# Substitutions in a minibinder against a TusD homolog

Our target was a homolog of the sulfurtransferase TusD from the Alteromonas/Salinimonas group.

Target sequence: MAHYSILITSSPYEGQHAQRAVSFINSAIAQGHTVNNVFFYGQGVHHANGFMVEVGDEFYPLAAWKALKNDHDITLLFCITAAVKRGVLGEQEAASAGVSGANVAEGFEQAGLGEFFTALHDCDKVVQF

Starting minibinder, 76 residues: GSSSSIASAKEKLKALLKASAENNDDDDDDGAVVYDKPILRRFYDFLQELFEENEDAEEEAFEAMIEAMDEIAEEN

All the structures and binding outcomes that follow were computed rather than measured.

## 1. Asp30Glu

We began with Asp30Glu, in a loop of the binder. Our template, meaning the best design so far, was the starting sequence, which had no reliable placement on the target and so no contacts to assign to Asp30. Adding the substitution was predicted to make binding about the same. Glu30 only grazed the target's Arg20, apparently too little to matter, and we kept the template.

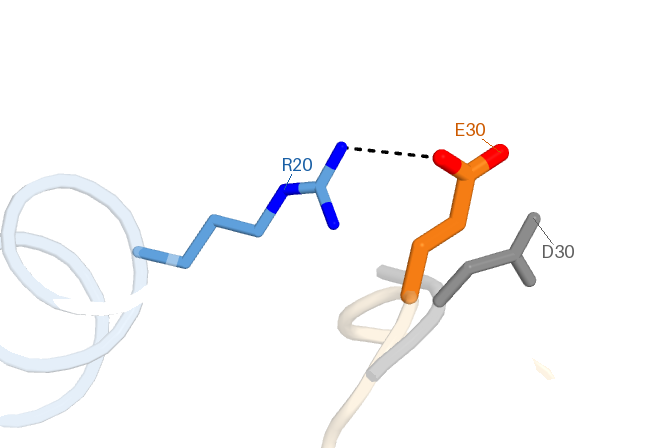
Asp30Glu near the target's Arg20, with the old side chain in gray, the new one in orange and target residues in blue. Only one of the repeated predictions is pictured each time, with dashes for its possible hydrogen bonds; the description keeps to bonds found in a majority of the models.

## 2. Phe51Leu

Next came Phe51Leu, in the binder's second helix, where the old residue's contacts were likewise unknown. The variant's predicted affinity, set against the template, came out about even. Leu51 found no lasting partner on the target, which may explain why, and the substitution was dropped.

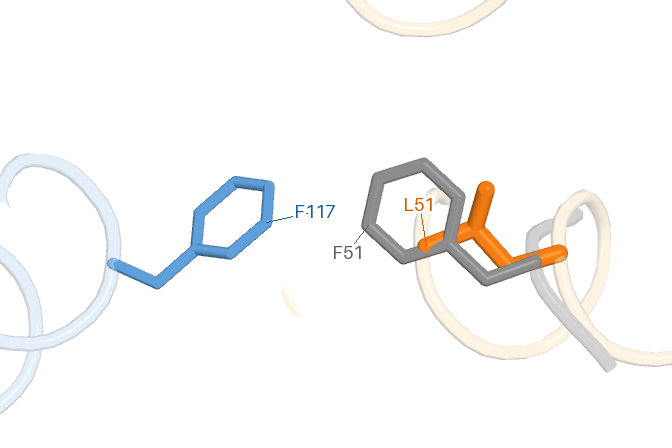
Phe51Leu, shown with the target's Phe117.

## 3. Lys37Arg

Lys37Arg exchanged one positive side chain for another in the second helix, still without a dependable view of the old contacts. Our model estimated that it boosted binding greatly.

Arg37 hydrogen-bonded to the backbone of the target's Leu120 and Cys123 and lay against both, along with Asp124 and Val126. Its own backbone also paired with that of Asp124. Arginine's flat guanidinium group can donate hydrogen bonds across a wider span than lysine's amine, which probably suited this spot where a target helix gave way to a loop. This variant became the template.

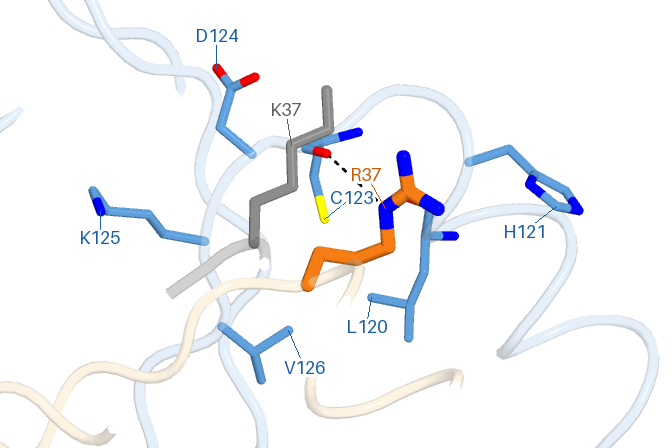
Lys37Arg beside the target's Leu120, Cys123, Asp124 and Val126.

## 4. Tyr35Val

Tyr35Val changed a nearby loop residue whose backbone was hydrogen-bonded to that of the target's Val126. With valine there, engagement with the target was judged likely to be severely impaired. The binder could no longer be placed reliably. Valine offers the same backbone groups, so we can infer that the tyrosine side chain helped seat the loop. Tyr35 stayed.

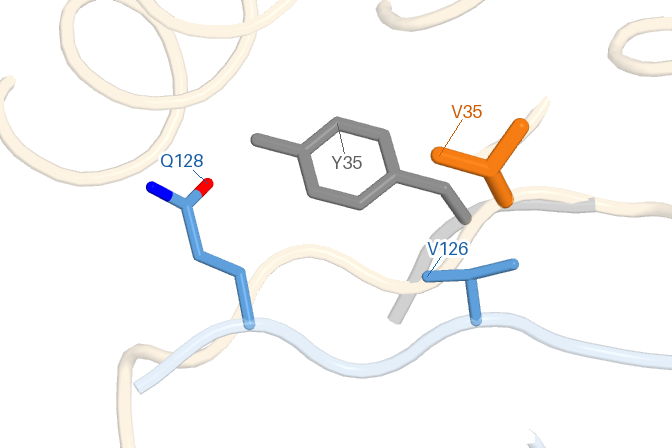
Tyr35Val with the target's Val126 and Gln128.

## 5. Glu63Arg

Over in the third helix, Glu63Arg replaced a residue that rested on the target's Tyr41 and hydrogen-bonded to it. Were the binder to take this on, the predicted result would be a large loss of binding. No trustworthy complex emerged, perhaps because a hydrogen-bond acceptor had become a longer donor of opposite charge. We kept Glu63.

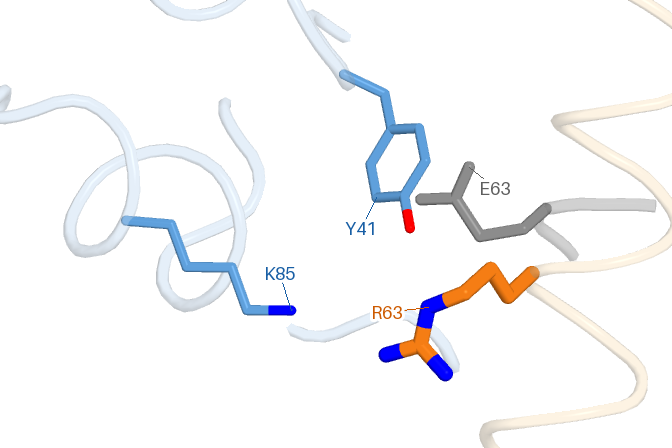
Glu63Arg with the target's Tyr41 and Lys85.

## 6. Arg41Tyr

The binder's Arg41, in the second helix, leaned on the target's Phe117. What we modeled here was Arg41Tyr, and it appeared to impair binding sharply. The new tyrosine hydrogen-bonded to the Phe117 backbone and packed against the target's Leu120, while the binder's Ile66 reached the target's Leu7. Those gains may not have repaid the loss of a flexible chain lying on Phe117. The template stood.

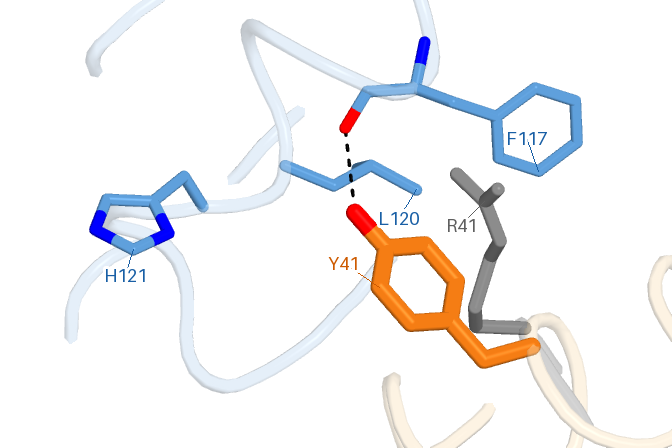
Arg41Tyr with the target's Phe117, Leu120 and His121.

## 7. Asp30Glu

This step returned to Asp30Glu, now on a template carrying Arg37, in which Asp30 sat against the target's Arg20. Adding it was expected to make binding tighter. Glu30 formed a salt bridge with Arg20 and a hydrogen bond to it through its own backbone. The extra methylene presumably brought the charges within reach. Notice that the same substitution had been neutral in step 1, so its value seemed to depend on an already anchored binder. Glu30 joined the template.

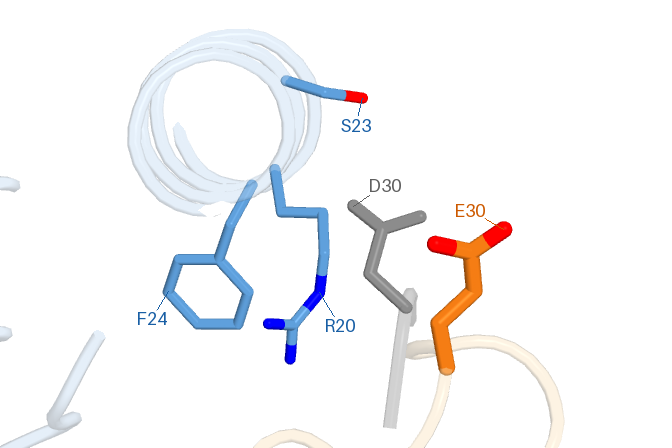
Asp30Glu with the target's Arg20, Ser23 and Phe24.

## 8. Ala73Arg

Ala73Arg lay near the end of the third helix, where alanine had no consistent contact with the target. Against the template, the computed affinity came out roughly level. Arg73 hydrogen-bonded to the target's Thr9 and the Phe129 backbone and packed on Gln128 and Phe129, while the binder's Asp70 also bonded to Thr9. The cost of ordering and desolvating a long, charged side chain may have cancelled these gains. We stayed with alanine.

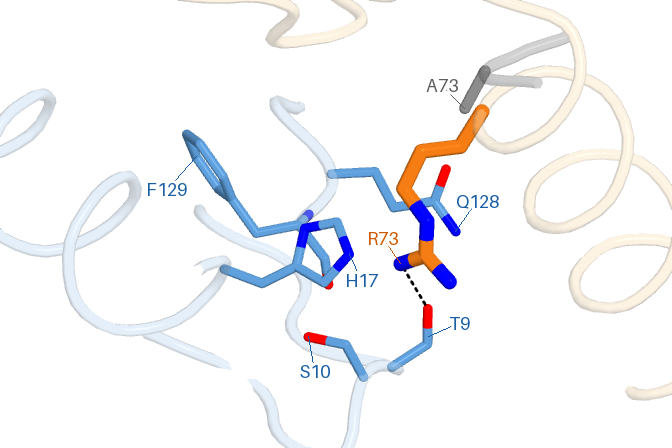
Ala73Arg with the target's Thr9, Gln128 and Phe129.

## 9. Glu63Lys

Glu63Lys brought us back to the third-helix glutamate that bonded to the target's Tyr41. Our model estimated that it diminished binding greatly, and the binder had no convincing placement. Both positive replacements had now fared alike, suggesting a need for an acceptor or a negative charge here. Glu63 remained.

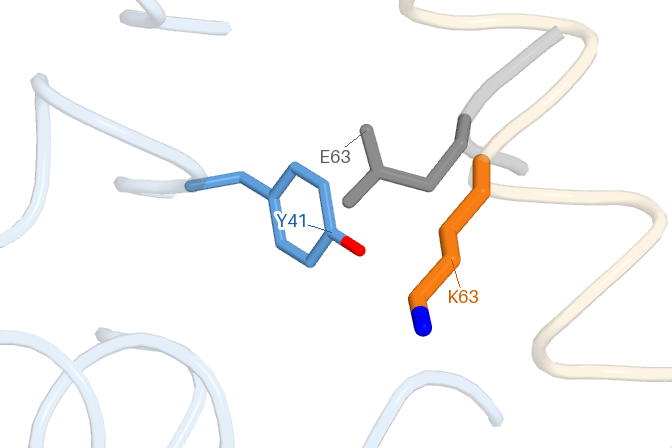
Glu63Lys beside the target's Tyr41.

## 10. Val33Glu

Val33Glu altered a loop residue that only brushed the target strand at Val126, Val127 and Gln128. With this substitution, the binder's engagement was predicted to be badly impaired, and its position became uncertain. Such light contacts hardly explained so large an effect, although a charge beside that strand may have been costly. We kept valine.

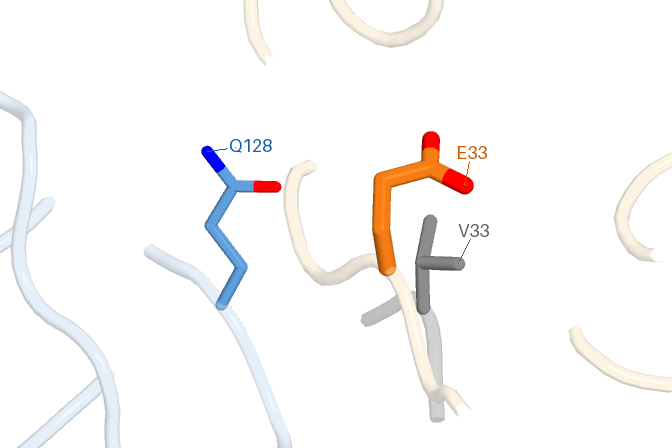
Val33Glu near the target's Gln128.

## 11. Met69Phe

Met69, in the third helix, nestled against the target's Leu7 and Gln128. Were the binder to take on Met69Phe, the calculations said, the result would be a major loss of binding. They gave no dependable arrangement for the pair. A rigid ring probably could not follow the contour that methionine had bent around, and Met69 was retained.

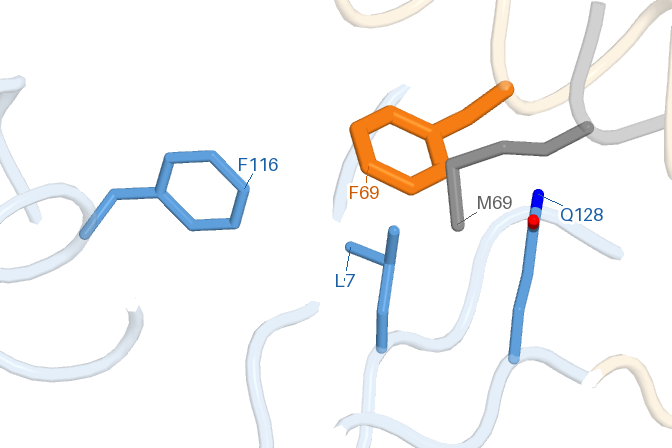
Met69Phe with the target's Leu7, Phe116 and Gln128.

## 12. Glu59Asp

On the same helix, Glu59 formed a salt bridge with the target's Lys85. We modeled Glu59Asp, and it appeared to weaken binding considerably. Asp59 lost the bridge and merely skimmed the target's Thr81.

The binder shifted, too. Its Tyr35 and Arg37 found new polar partners, but Arg37 came off the target's Leu120, Arg41 left Phe117, and Glu63 lost its bond to the target's Tyr41. The charge was unchanged, so reach was the likely problem. We kept Glu59.

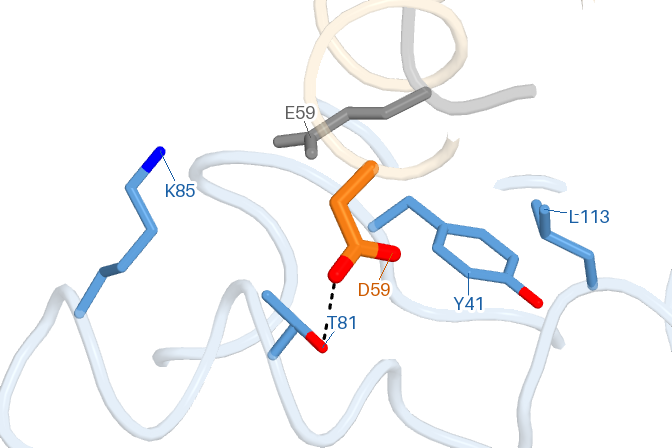
Glu59Asp with the target's Tyr41, Thr81, Lys85 and Leu113.

## 13. Asp70Glu

Asp70Glu lengthened a third-helix residue that hydrogen-bonded to the target's Gln128. Adding it was predicted to make binding much weaker. Glu70 instead touched the target's Thr9 and bonded to the Gln43 backbone. The binder moved, gaining some contacts but losing the packing of its Val34 on the target's Lys125 and of its Arg37 on Leu120 and Asp124. The longer acid may have drawn it out of register, and Asp70 stayed.

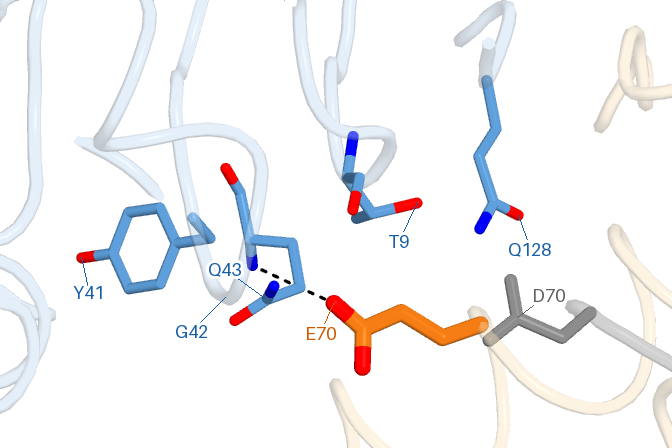
Asp70Glu with the target's Thr9, Gln43 and Gln128.

## 14. Ile66Leu

Ile66Leu moved the branch point of a third-helix side chain that lay on the target's Thr9 and Tyr41. The variant's predicted affinity came out far behind the template's. Leu66 kept Tyr41 but traded Thr9 for Leu7, and the binder's Tyr35 and Asp70 gained hydrogen bonds to the target's Gln128 and Thr9, respectively. These contacts did not explain the drop, though isoleucine's shape may have fitted more closely. We retained it.

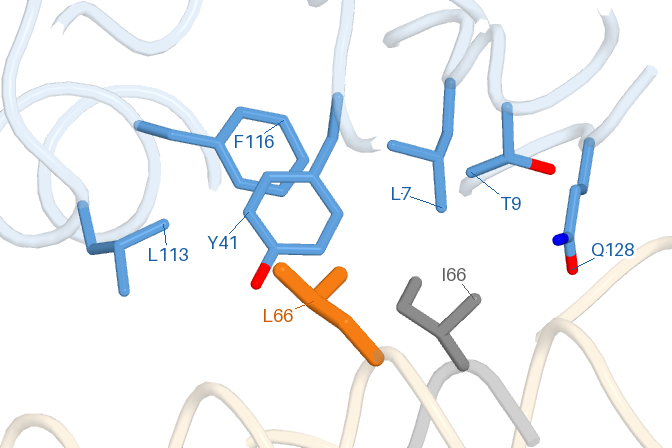
Ile66Leu with the target's Leu7, Thr9 and Tyr41.

## 15. Met65Phe

Next door, Met65Phe replaced a residue touching the target's Phe117. Our model estimated that it diminished binding steeply, leaving no well-defined complex. Two aromatic rings can pack well together, but there may have been no room for another here. The template was unchanged.

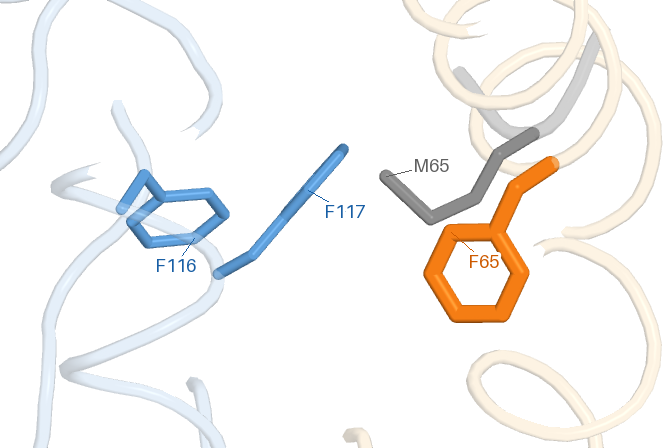
Met65Phe with the target's Phe116 and Phe117.

## 16. Phe62Glu

Phe62Glu changed a third-helix residue surrounded by the target's Phe39, Tyr41, Leu113, Phe116 and Phe117. If the binder took it on, engagement was expected to be heavily impaired. No credible bound arrangement was found. Burying a carboxylate among those largely nonpolar groups would strip away its water with little in return, the likely cause. We kept Phe62.

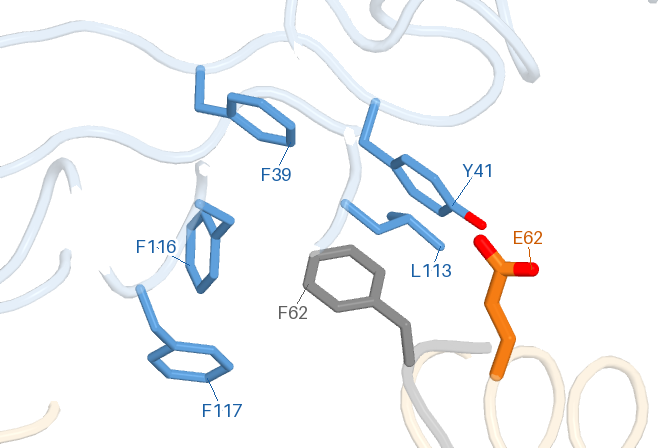
Phe62Glu, with the variant laid onto the template's pose, among the target's Phe39, Tyr41, Leu113, Phe116 and Phe117.

## 17. Leu40Gln

Back in the second helix, Leu40 pressed against the target's Val126. Were the binder to adopt Leu40Gln, the computed result would be a large loss of binding. The variant had no secure position on the target. Glutamine is similar in size but polar, so it probably spoiled a hydrophobic contact, and leucine stayed.

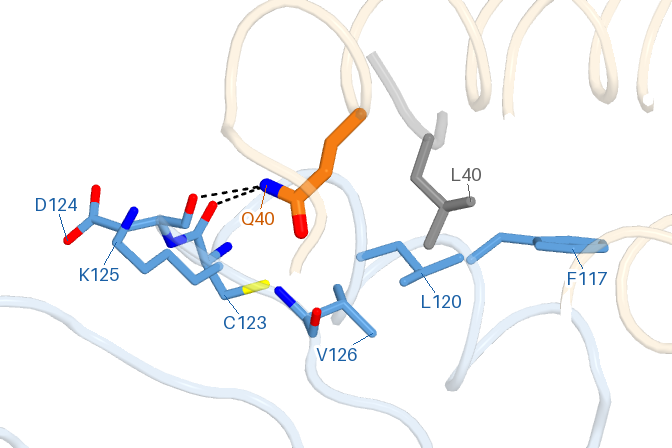
Leu40Gln with the target's Phe117, Leu120 and Val126.

## 18. Arg41Met

The neighboring Arg41 still lay on the target's Phe117. This time we modeled Arg41Met, and it appeared to enhance binding. Met41 preserved that packing, and the binder's Arg37 regained a hydrogen bond to the target's Leu120 backbone, although Met65 lost touch with Phe117. Taken with the tyrosine in step 6, this suggested that the site suited a flexible, unbranched chain and had no need for the charge. Met41 entered the template.

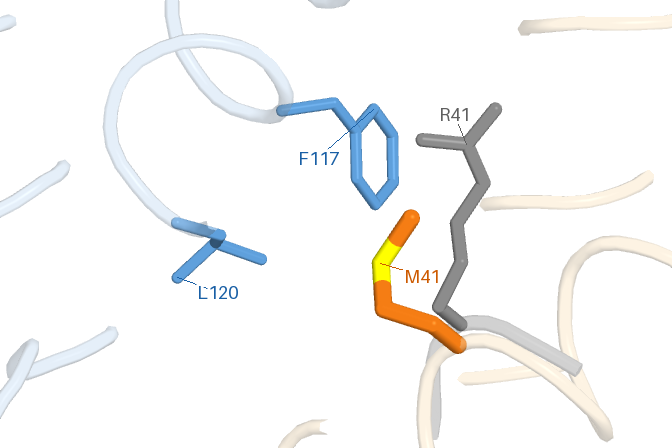
Arg41Met with the target's Phe117 and Leu120.

## 19. Phe62Tyr

Phe62Tyr added a hydroxyl to the third-helix ring seated among the target's Phe39, Tyr41, Leu113, Phe116 and Phe117. The addition was predicted to make binding far weaker. Tyr62 touched only Leu113, Gly114 and Phe117, and the binder shifted. Despite new backbone hydrogen bonds to the target's Gln128, its Arg37, Met41 and Glu58 lost their packing on Val126, Phe117 and Leu113, respectively. The pocket seemingly could not accommodate a polar tip, and Phe62 remained.

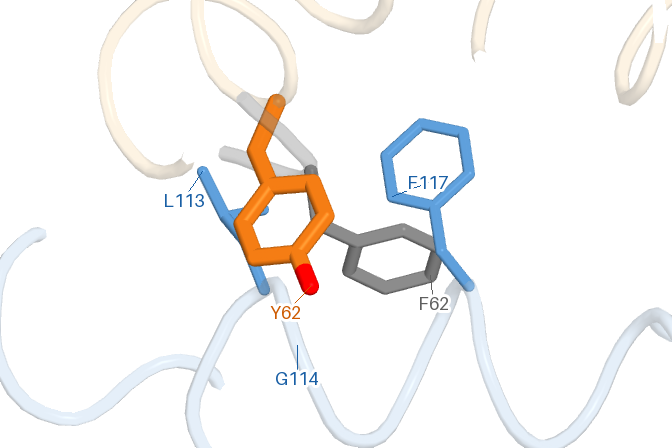
Phe62Tyr, with the old binder laid onto the new pose, beside the target's Leu113, Gly114 and Phe117.

## What this target wants from a binder

So where did we end up? The best design carried Asp30Glu/Lys37Arg/Arg41Met. It was predicted to bind far better than the start, with a confidently modeled interface.

Final sequence: GSSSSIASAKEKLKALLKASAENNDDDDDEGAVVYDRPILMRFYDFLQELFEENEDAEEEAFEAMIEAMDEIAEEN

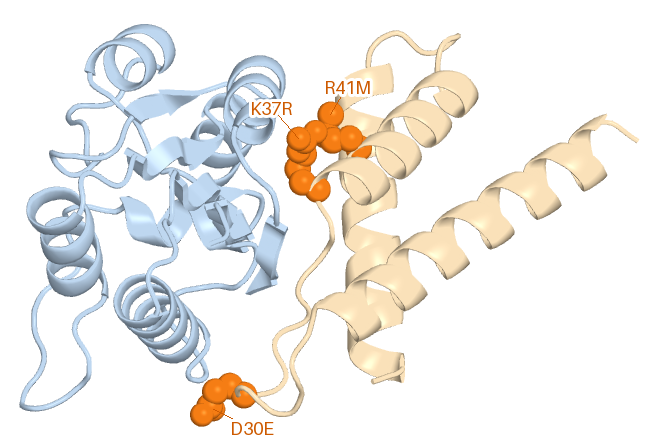
The whole final complex, with the target in pale blue, the binder in pale orange and the side chains that differ from the start as orange spheres.

First, the predictions favored arginine at binder position 37, gripping the target's backbone at Leu120 and Cys123. The adjoining binder loop followed the target's last strand, with Ala32 on Phe129, Val34 on Lys125 and Val127, and Tyr35 paired with Val126.

Second, they favored closely fitted nonpolar side chains. The binder's Phe62 filled the aromatic pocket, Leu40 covered Val126, and Met41 joined Tyr44 on Phe117. Ile66 rested on the target's Thr9 and Tyr41, and Met69 on Leu7 and Gln128.

Third, they favored acids of particular lengths: Glu59 for the target's Lys85 and Asp70 for Gln128, alongside Glu63 for Tyr41. Glu30 helped once Arg37 was present, although its bridge to Arg20 was not among the final design's contacts.

What should you avoid? The predictions went against polar replacements at binder positions 33, 40 and 62, positive charge at 63, aromatic rings at 41, 65 and 69, and valine at 35. Even conservative substitutions at 59, 66 and 70 were costly, and new contacts did not make up for displacing the binder from its anchors.